# A nanobody against the exodeoxyribonuclease 7 small subunit

Let's begin with a tyrosine. It sits on a helix, the only aromatic residue in a site made largely of charged side chains and small hydrophobic ones. It belongs to our target, the small subunit of exodeoxyribonuclease 7 from a Chloroflexota bacterium.

Here is the target: MSEELTYEQALELLDRKLKALEDGDLSLDAALSVVDEARTYLRVCEQRLEEARKRIEVRPEGAGLEGPR

And here is our starting nanobody: QVQLVESVGGLVQPGDSLRLSCAASGPTLSIAEWAWFRQVPGKEREFVSHIILDLYKKYADSVEGRFTISRDSAKRTVYLQMNTLAPEDTAAYYCAALSLSSYSSPGYYTFDSWGQGTLVTVSS

Here is the predicted structure of the unmutated complex.
């Protein structure tokens, strides 16, 4: 999975896809494609949140340790 | 503005394969989406393929199974592998990218950067 987008960037792109759906000007085929595109950005958002949660569980109190690899 | 430059196309025979590439240069923005379009002279530009990151790919029905879109984020490049080419694939091929400069678009295609196009000719 690529680290090219931050959570905030993926959320912004998700919001753009959702706005396109809300505007209601899309054909059915276009709307279905935009739903799939939105789901793609939602997965990126979920992945970034899970990565953040996992880092807290692994190193909750280790701010001063020399651990970066 | 991101600038997109397609590779040189070519003249090939039916059944041949050809790989197009399109590289982005200029100010570096996150490029989340790439697409390929094509246009036969005198006709409307038509959708060929779309990729979002490494997570989502879509193809026009006429090329599905024969064409493959991919990208290389380190090189800021998108590719179109075209297999089993037929005369109806003859067109100018354009790459497109979305870099967050456009808010919305009326319809399926929401790209804010376009290449100049490259001609692919499949002789009969």
């Amino acid at each position: 999975m690529s680290e090219e987008l931050t959570y905030e960037q993926a959320l912004e792109l998700l919001d753009r896809k959702l706005k396109a759906l809300e505007d209601g000007d899309l054909s059915l085929d276009a709307a279905l494609s935009v739903v799939d595109e939105a789901r793609t950005y939602l997965r990126v958002c979920e992945q970034r949140l899970e990565e953040a949660r996992k880092r807290i569980e692994v190193r909750p109190e280790g701010a001063g340790l020399e651990g970066p690899r | 503005q991101v600038q997109l430059v397609e590779s040189v196309g070519g003249l090939v025979q039916p059944g041949d394969s050809l790989r197009l590439s399109c590289a982005a240069s200029g100010p570096t923005l996150s490029i989340a989406e790439w697409a390929w379009f094509r246009q036969v002279p005198g006709k409307e530009r038509e959708f060929v393929s779309h990729i979002i990151l490494d997570l989502y790919k879509k193809y026009a029905d006429s090329v599905e199974g024969r064409f493959t879109i991919s990208r290389d984020s380190a090189k800021r490049t998108v590719y179109l592998q075209m297999n089993t080419l037929a005369p109806e694939d003859t067109a100018a091929y354009y790459c497109a990218a979305l870099s967050l400069s456009s808010y919305s678009s009326p319809g399926y295609y929401t790209f804010d950067s376009w290449g100049q196009g490259t001609l692919v000719t499949v002789s009969s």

Every structure and binding effect here is a computed estimate that only experiments could confirm. Numbering is sequential along each chain and follows no antibody scheme.

Our tyrosine is the target's Y41. The binder's E33, in CDR1, hydrogen-bonds to it and forms a salt bridge with target K17. From CDR2, H50, I52, L55 and Y56 lie along the target helix around E37 and T40, while L53 touches target L5. Framework residues R71 and S73 hold target E4, and L100 in CDR3 rests on target L13. Each round starts from the best design so far.

## Round 1: L55M

We look first at L55M, in CDR2, and predicted binding improves. The leucine touches only target T40. Methionine keeps that contact and adds R43 and V44, probably because its longer, flexible chain can follow the helix into the next turn. We carry M55 forward.

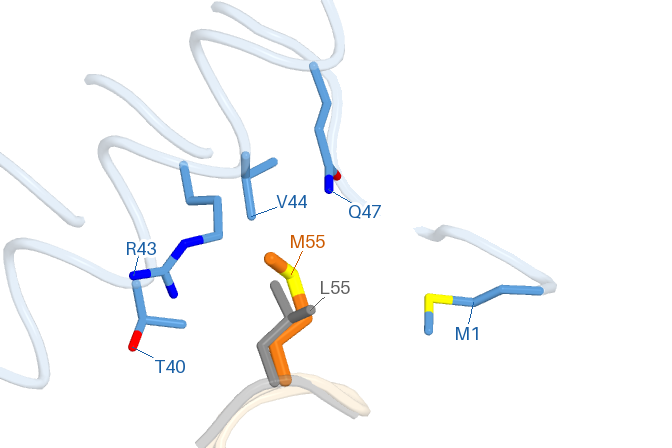
L55M near target T40, R43 and V44, with the old side chain in gray, the new one in orange and target residues in blue. Throughout, dashed lines are the polar contacts of just the one model drawn; the text counts only contacts that most of the models share.

## Round 2: D54W and Y108A

The predicted effect of D54W with Y108A is strongly detrimental. In CDR2, position 54 goes from no steady contact to a tryptophan against target E3. In CDR3, Y108 grazes target R16 and D23, and alanine only R16. The framework also loses both its salt bridge and its hydrogen bond to target E4. That may be the cost, but we cannot assign it to either mutation. We keep neither.

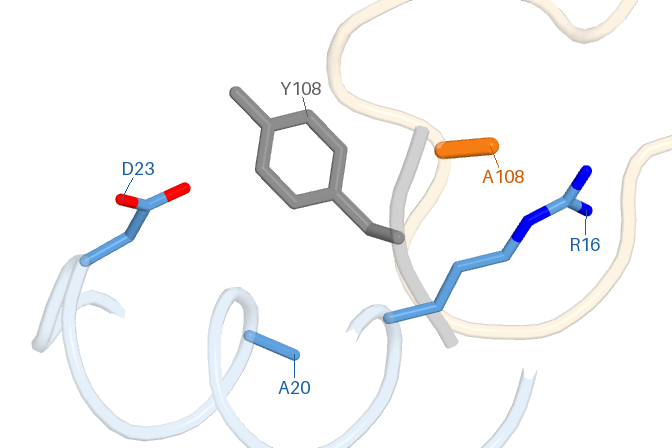
Y108A with target R16, A20 and D23.

## Round 3: M55Y

Should the binder carry M55Y, its affinity is expected to fall. Tyrosine retains methionine's contacts with target T40, R43 and V44, reaches M1 and Q47, and hydrogen-bonds to Q47. So the contacts don't explain the loss. Perhaps a rigid ring settles here less comfortably than a flexible chain. M55 stays.

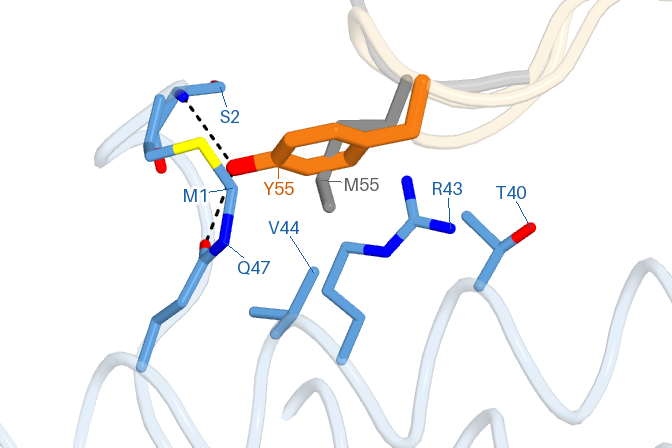
M55Y with target M1, T40, R43, V44 and Q47.

## Round 4: I52A

After I52A, the binder is predicted to hold the target far more loosely than the best design so far does. Isoleucine lies against target E37, T40 and Y41 at once. With alanine, no reliable binding arrangement emerges, which suggests that this hydrophobic bulk helps seat CDR2. We keep I52.

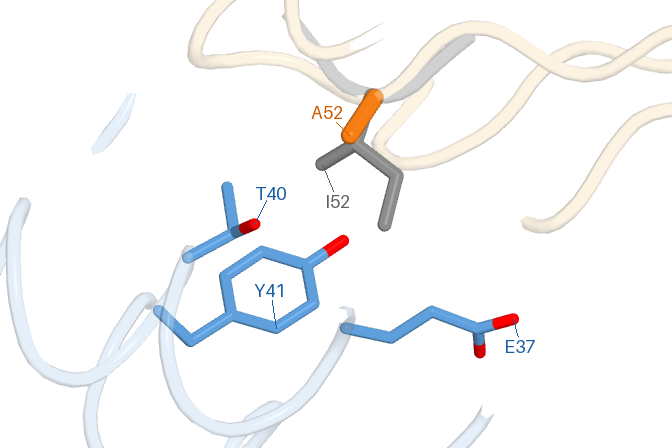
I52A laid onto the earlier design's pose, with target E37, T40 and Y41.

## Round 5: L53S

The modelled interface after L53S is plausibly much less stable. L53 meets target L5, leucine against leucine, on a loop near the target's N terminus. The serine variant cannot be placed with confidence. A small polar group is presumably a poor partner for that greasy side chain, and L53 stays.

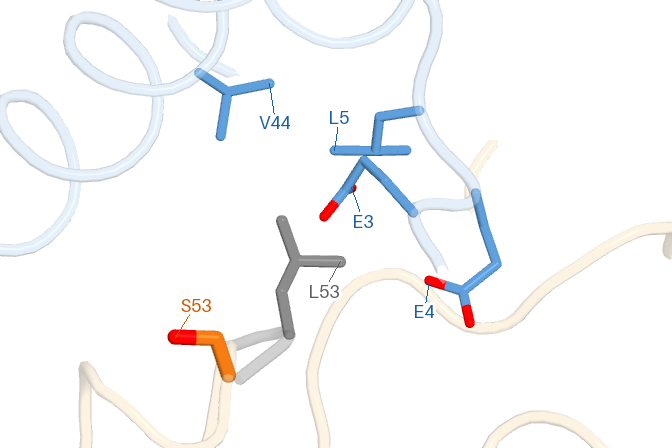
L53S laid onto the earlier design's pose, with target E3, E4, L5 and V44.

## Round 6: L98F and Y108Q

Next come L98F and Y108Q, both in CDR3, and predicted binding holds. Phenylalanine sits firmly against target L13 and R16, which leucine only brushes, while glutamine gives up Y108's light contacts with R16 and D23. Elsewhere, the backbone of binder S102 hydrogen-bonds to R16, and binder Y103 settles against target E12 and R16. Gains and losses may cancel, and we take neither mutation.

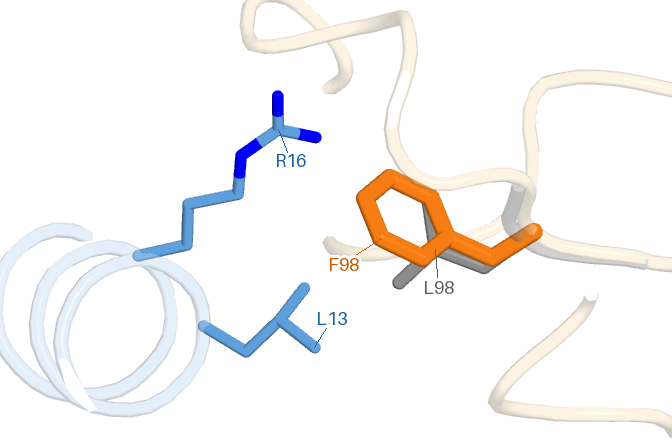
L98F with target L13 and R16.

## Round 7: A32G

The computed effect of A32G, in CDR1, is unfavorable. Alanine lightly touches target L13 and Y41, and glycine keeps only the touch on Y41. That is a small change in contact, so added backbone flexibility may also contribute. We keep the alanine.

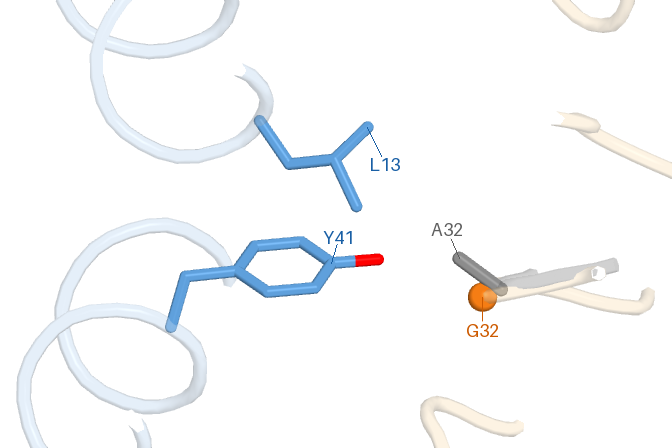
A32G with target L13 and Y41.

## Round 8: Y103W

Should the binder carry Y103W, its predicted affinity falls sharply. This CDR3 tyrosine has no steady contact to lose, yet the tryptophan variant has no dependable pose. The contacts give us no explanation, although the larger ring may be hard to fit between loop and target. We set it aside.

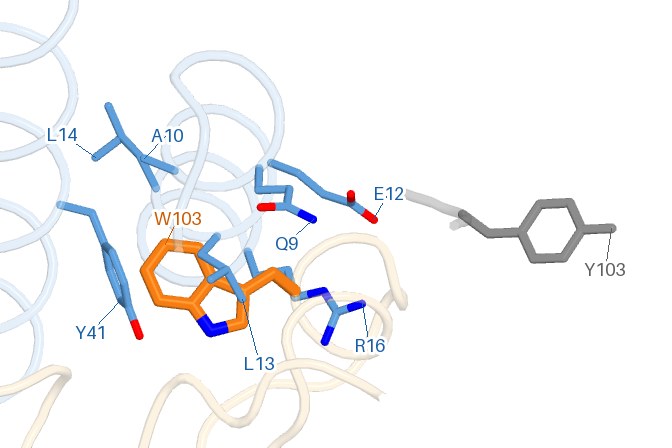
Y103W laid onto the earlier design's pose, with target Q9, E12, L13 and R16.

## Round 9: S101W

After S101W, the binder is expected to hold on about as tightly as the best design so far does. This CDR3 serine makes no lasting contact, and tryptophan merely skims target R16. There seems to be room for bulk here, with little to gain from it. S101 stays.

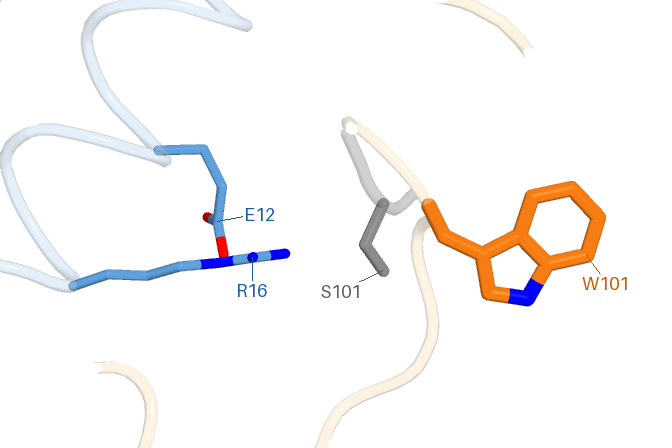
S101W with target E12 and R16.

## Round 10: I52N

With I52N, the predicted interface is plausibly far less stable. Isoleucine's contacts with target E37, T40 and Y41 again give way to an uncertain pose. Asparagine is closer to isoleucine in size than alanine is, but it is polar, so this position appears to need hydrophobic character as well as volume. We keep I52.

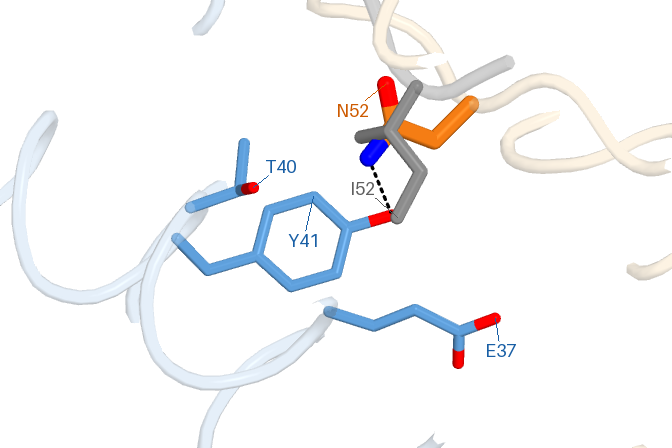
I52N with target E37, T40 and Y41.

## Round 11: E33I

Now we consider E33I, and predicted binding worsens greatly. The glutamate pairs with target K17, and both hydrogen-bonds to Y41 and lies against it. Isoleucine can make neither polar bond, and the model finds no convincing complex. Those bonds evidently outweigh any repulsion between the glutamate and nearby target E37. E33 stays.

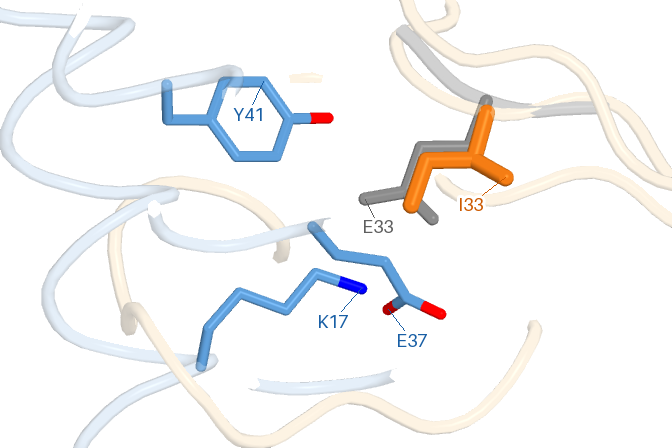
E33I laid onto the earlier design's pose, with target K17, E37 and Y41.

## Round 12: L53R

The effect of L53R on predicted binding is detrimental. Arginine trades the contact with target L5 for a hydrogen bond to the backbone of target E3. Meanwhile binder I52 and Y56 lose target T40, and binder M55 loses R43. Together with the serine result, this suggests that a hydrophobic contact on L5 helps position the whole of CDR2. We keep L53.

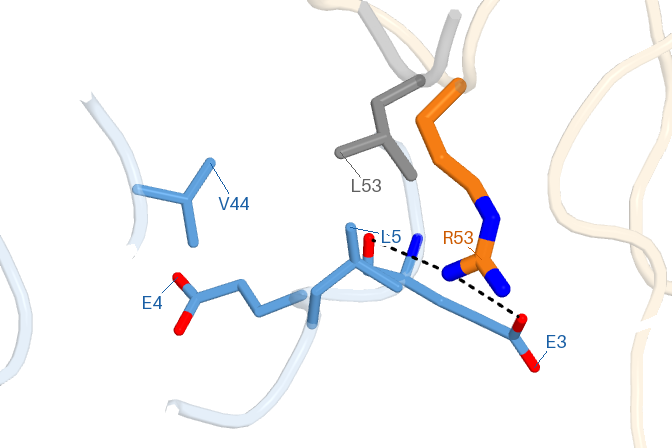
L53R with target E3, E4, L5 and V44.

## Round 13: Y103L

Should the binder carry Y103L, its affinity is predicted to rise. Where tyrosine has no steady partner, leucine nestles against target Q9, E12, L13 and R16. Backbone groups at binder positions 102, 103, 105 and 108 now hydrogen-bond to R16, although binder L100 leaves L13. A compact hydrophobic side chain seems to let CDR3 close in on this helix as the aromatic rings do not. We carry L103 forward.

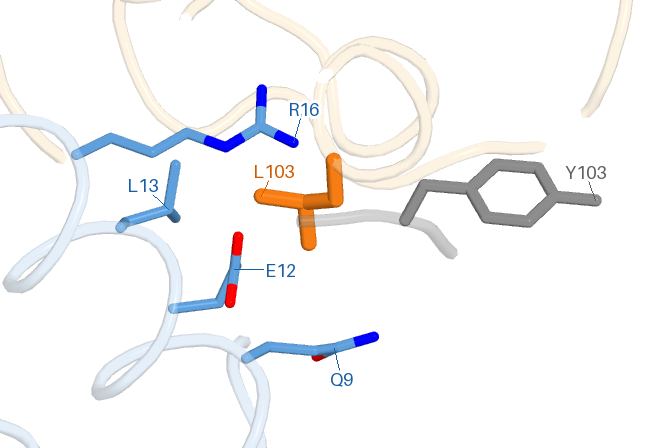
Y103L with target Q9, E12, L13 and R16, the old binder laid onto the new pose.

## Round 14: S102V and Y109F

After S102V and Y109F, both in CDR3, the binder is modelled as holding on more tightly than the best design so far does. Valine preserves position 102's backbone hydrogen bond to target R16. Y109 rests on target R16 and A20, whereas phenylalanine just grazes R16. Binder G107 gains a backbone bond to R16, while L103 and Y108 lose theirs and L103 no longer lies against it. These contacts don't account for the gain, and we cannot credit either mutation alone. Both go forward.

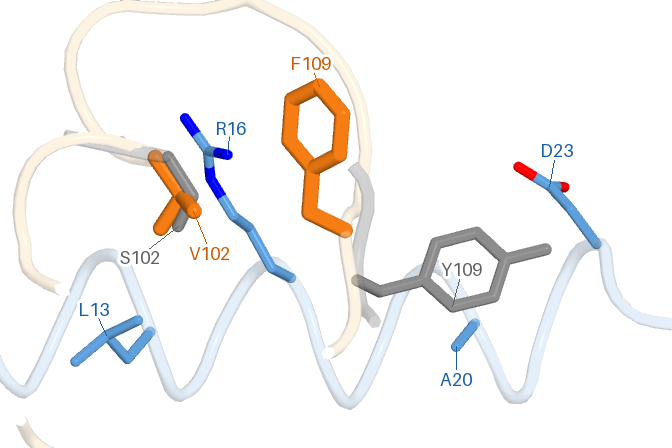
Y109F and S102V with target L13, R16, A20 and D23.

## Round 15: S30T, A32P and F109L

The computed interface after S30T, A32P and F109L is plausibly more stable. In CDR1, threonine firms up serine's faint contact with target E4, and proline meets target L5 where alanine brushes L13 and Y41. In CDR3, leucine fits against target L13, R16 and K17, well beyond phenylalanine's light touch. Binder Y108 also settles on target D23, while binder H50 loses a hydrogen bond to target E37. Closer packing and a stiffer CDR1 could both help, but we cannot separate them. We keep all three.

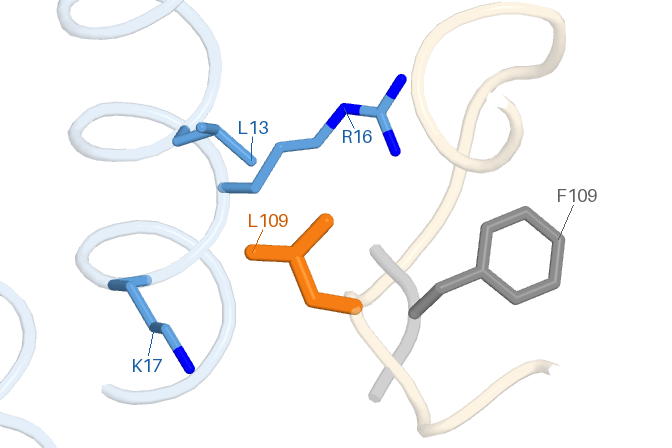
F109L with target L13, R16 and K17.

## Round 16: M55L and L103G

Here we take M55L with L103G, and predicted binding worsens. Methionine by now lies against target R43 and V44, with a backbone hydrogen bond to R43, whereas leucine reaches only T40. Glycine gives up L103's contacts with target E12 and L13. Binder V102 and S105 lose their backbone bonds to R16, L100 shifts from target L5 to L13, and P32 also meets L13. Both mutations remove a side chain that helped earlier, so either could be responsible. We keep neither.

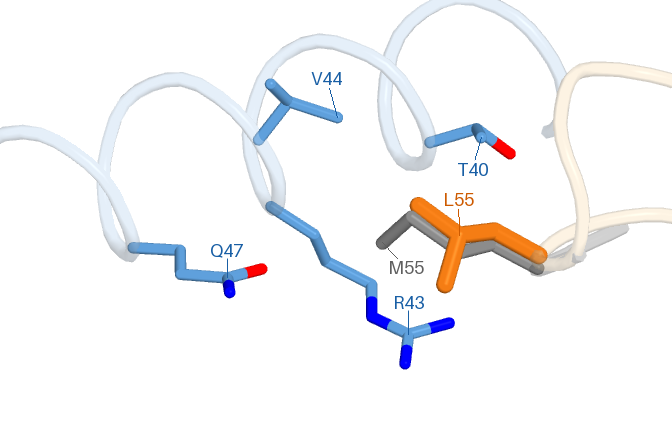
M55L with target T40, R43, V44 and Q47.

## Round 17: I52V, Y56F and L103K

The predicted effect of I52V, Y56F and L103K together is detrimental. Valine keeps target T40 and Y41 but loses E37. Phenylalanine keeps target D36 and E37 but loses T40. Lysine finds no steady partner in place of L103's contacts with target E12 and L13. Binder L53, G107 and Y108 lose contacts too, and gains by P32, H50 and L100 apparently fail to compensate. We cannot single out one mutation, and none is carried forward.

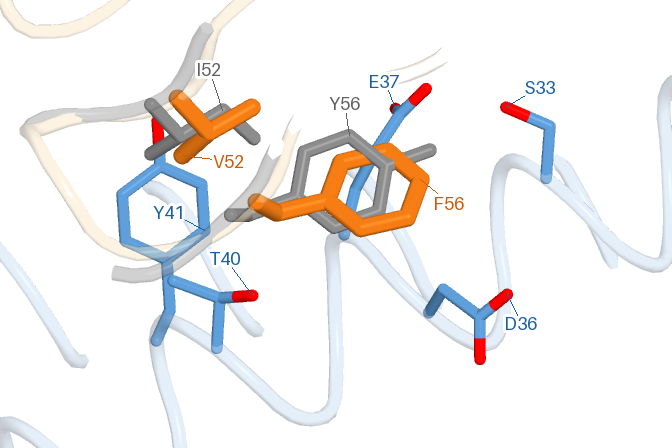
Y56F and I52V with target S33, D36, E37, T40 and Y41.

## What this target asks of a binder

Our best design overall comes from round 15. It differs from the start by S30T, A32P, L55M, S102V, Y103L and Y109L, and it is predicted to bind far better, with a confidently modelled interface.

Here is its sequence: QVQLVESVGGLVQPGDSLRLSCAASGPTLTIPEWAWFRQVPGKEREFVSHIILDMYKKYADSVEGRFTISRDSAKRTVYLQMNTLAPEDTAAYYCAALSLSVLSSPGYLTFDSWGQGTLVTVSS

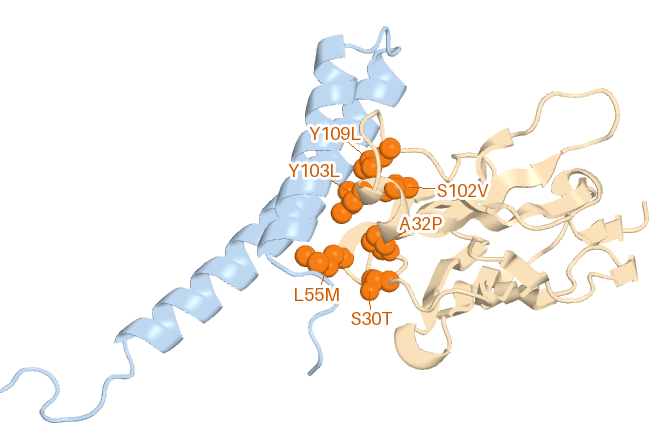
The final complex, with the target in pale blue, the binder in pale orange and the side chains that differ from the start as orange spheres.

So what do the predictions favor? Around target Y41, they favor glutamate at binder position 33, bonding to that tyrosine and to K17, and isoleucine at 52 against E37, T40 and Y41. Along the same helix, flexible methionine at 55 reaches R43 and V44, and binder Y56 covers D36, E37 and T40. At the target's N-terminal loop, they favor leucine at 53 against L5, with binder R71 paired to E4.

In CDR3, they favor leucine at 103 against target E12 and L13, in a loop that offers backbone hydrogen bonds to R16. Binder T30, P32, V102 and L109 belong to the favored design too, though each arrives alongside other mutations.

The predictions argue against small or polar replacements at 52 and 53, losing the glutamate at 33, glycine at 32, and tyrosine at 55 or tryptophan at 103. On this surface, well-fitted aliphatic side chains around a few polar anchors are expected to do more than added aromatic bulk.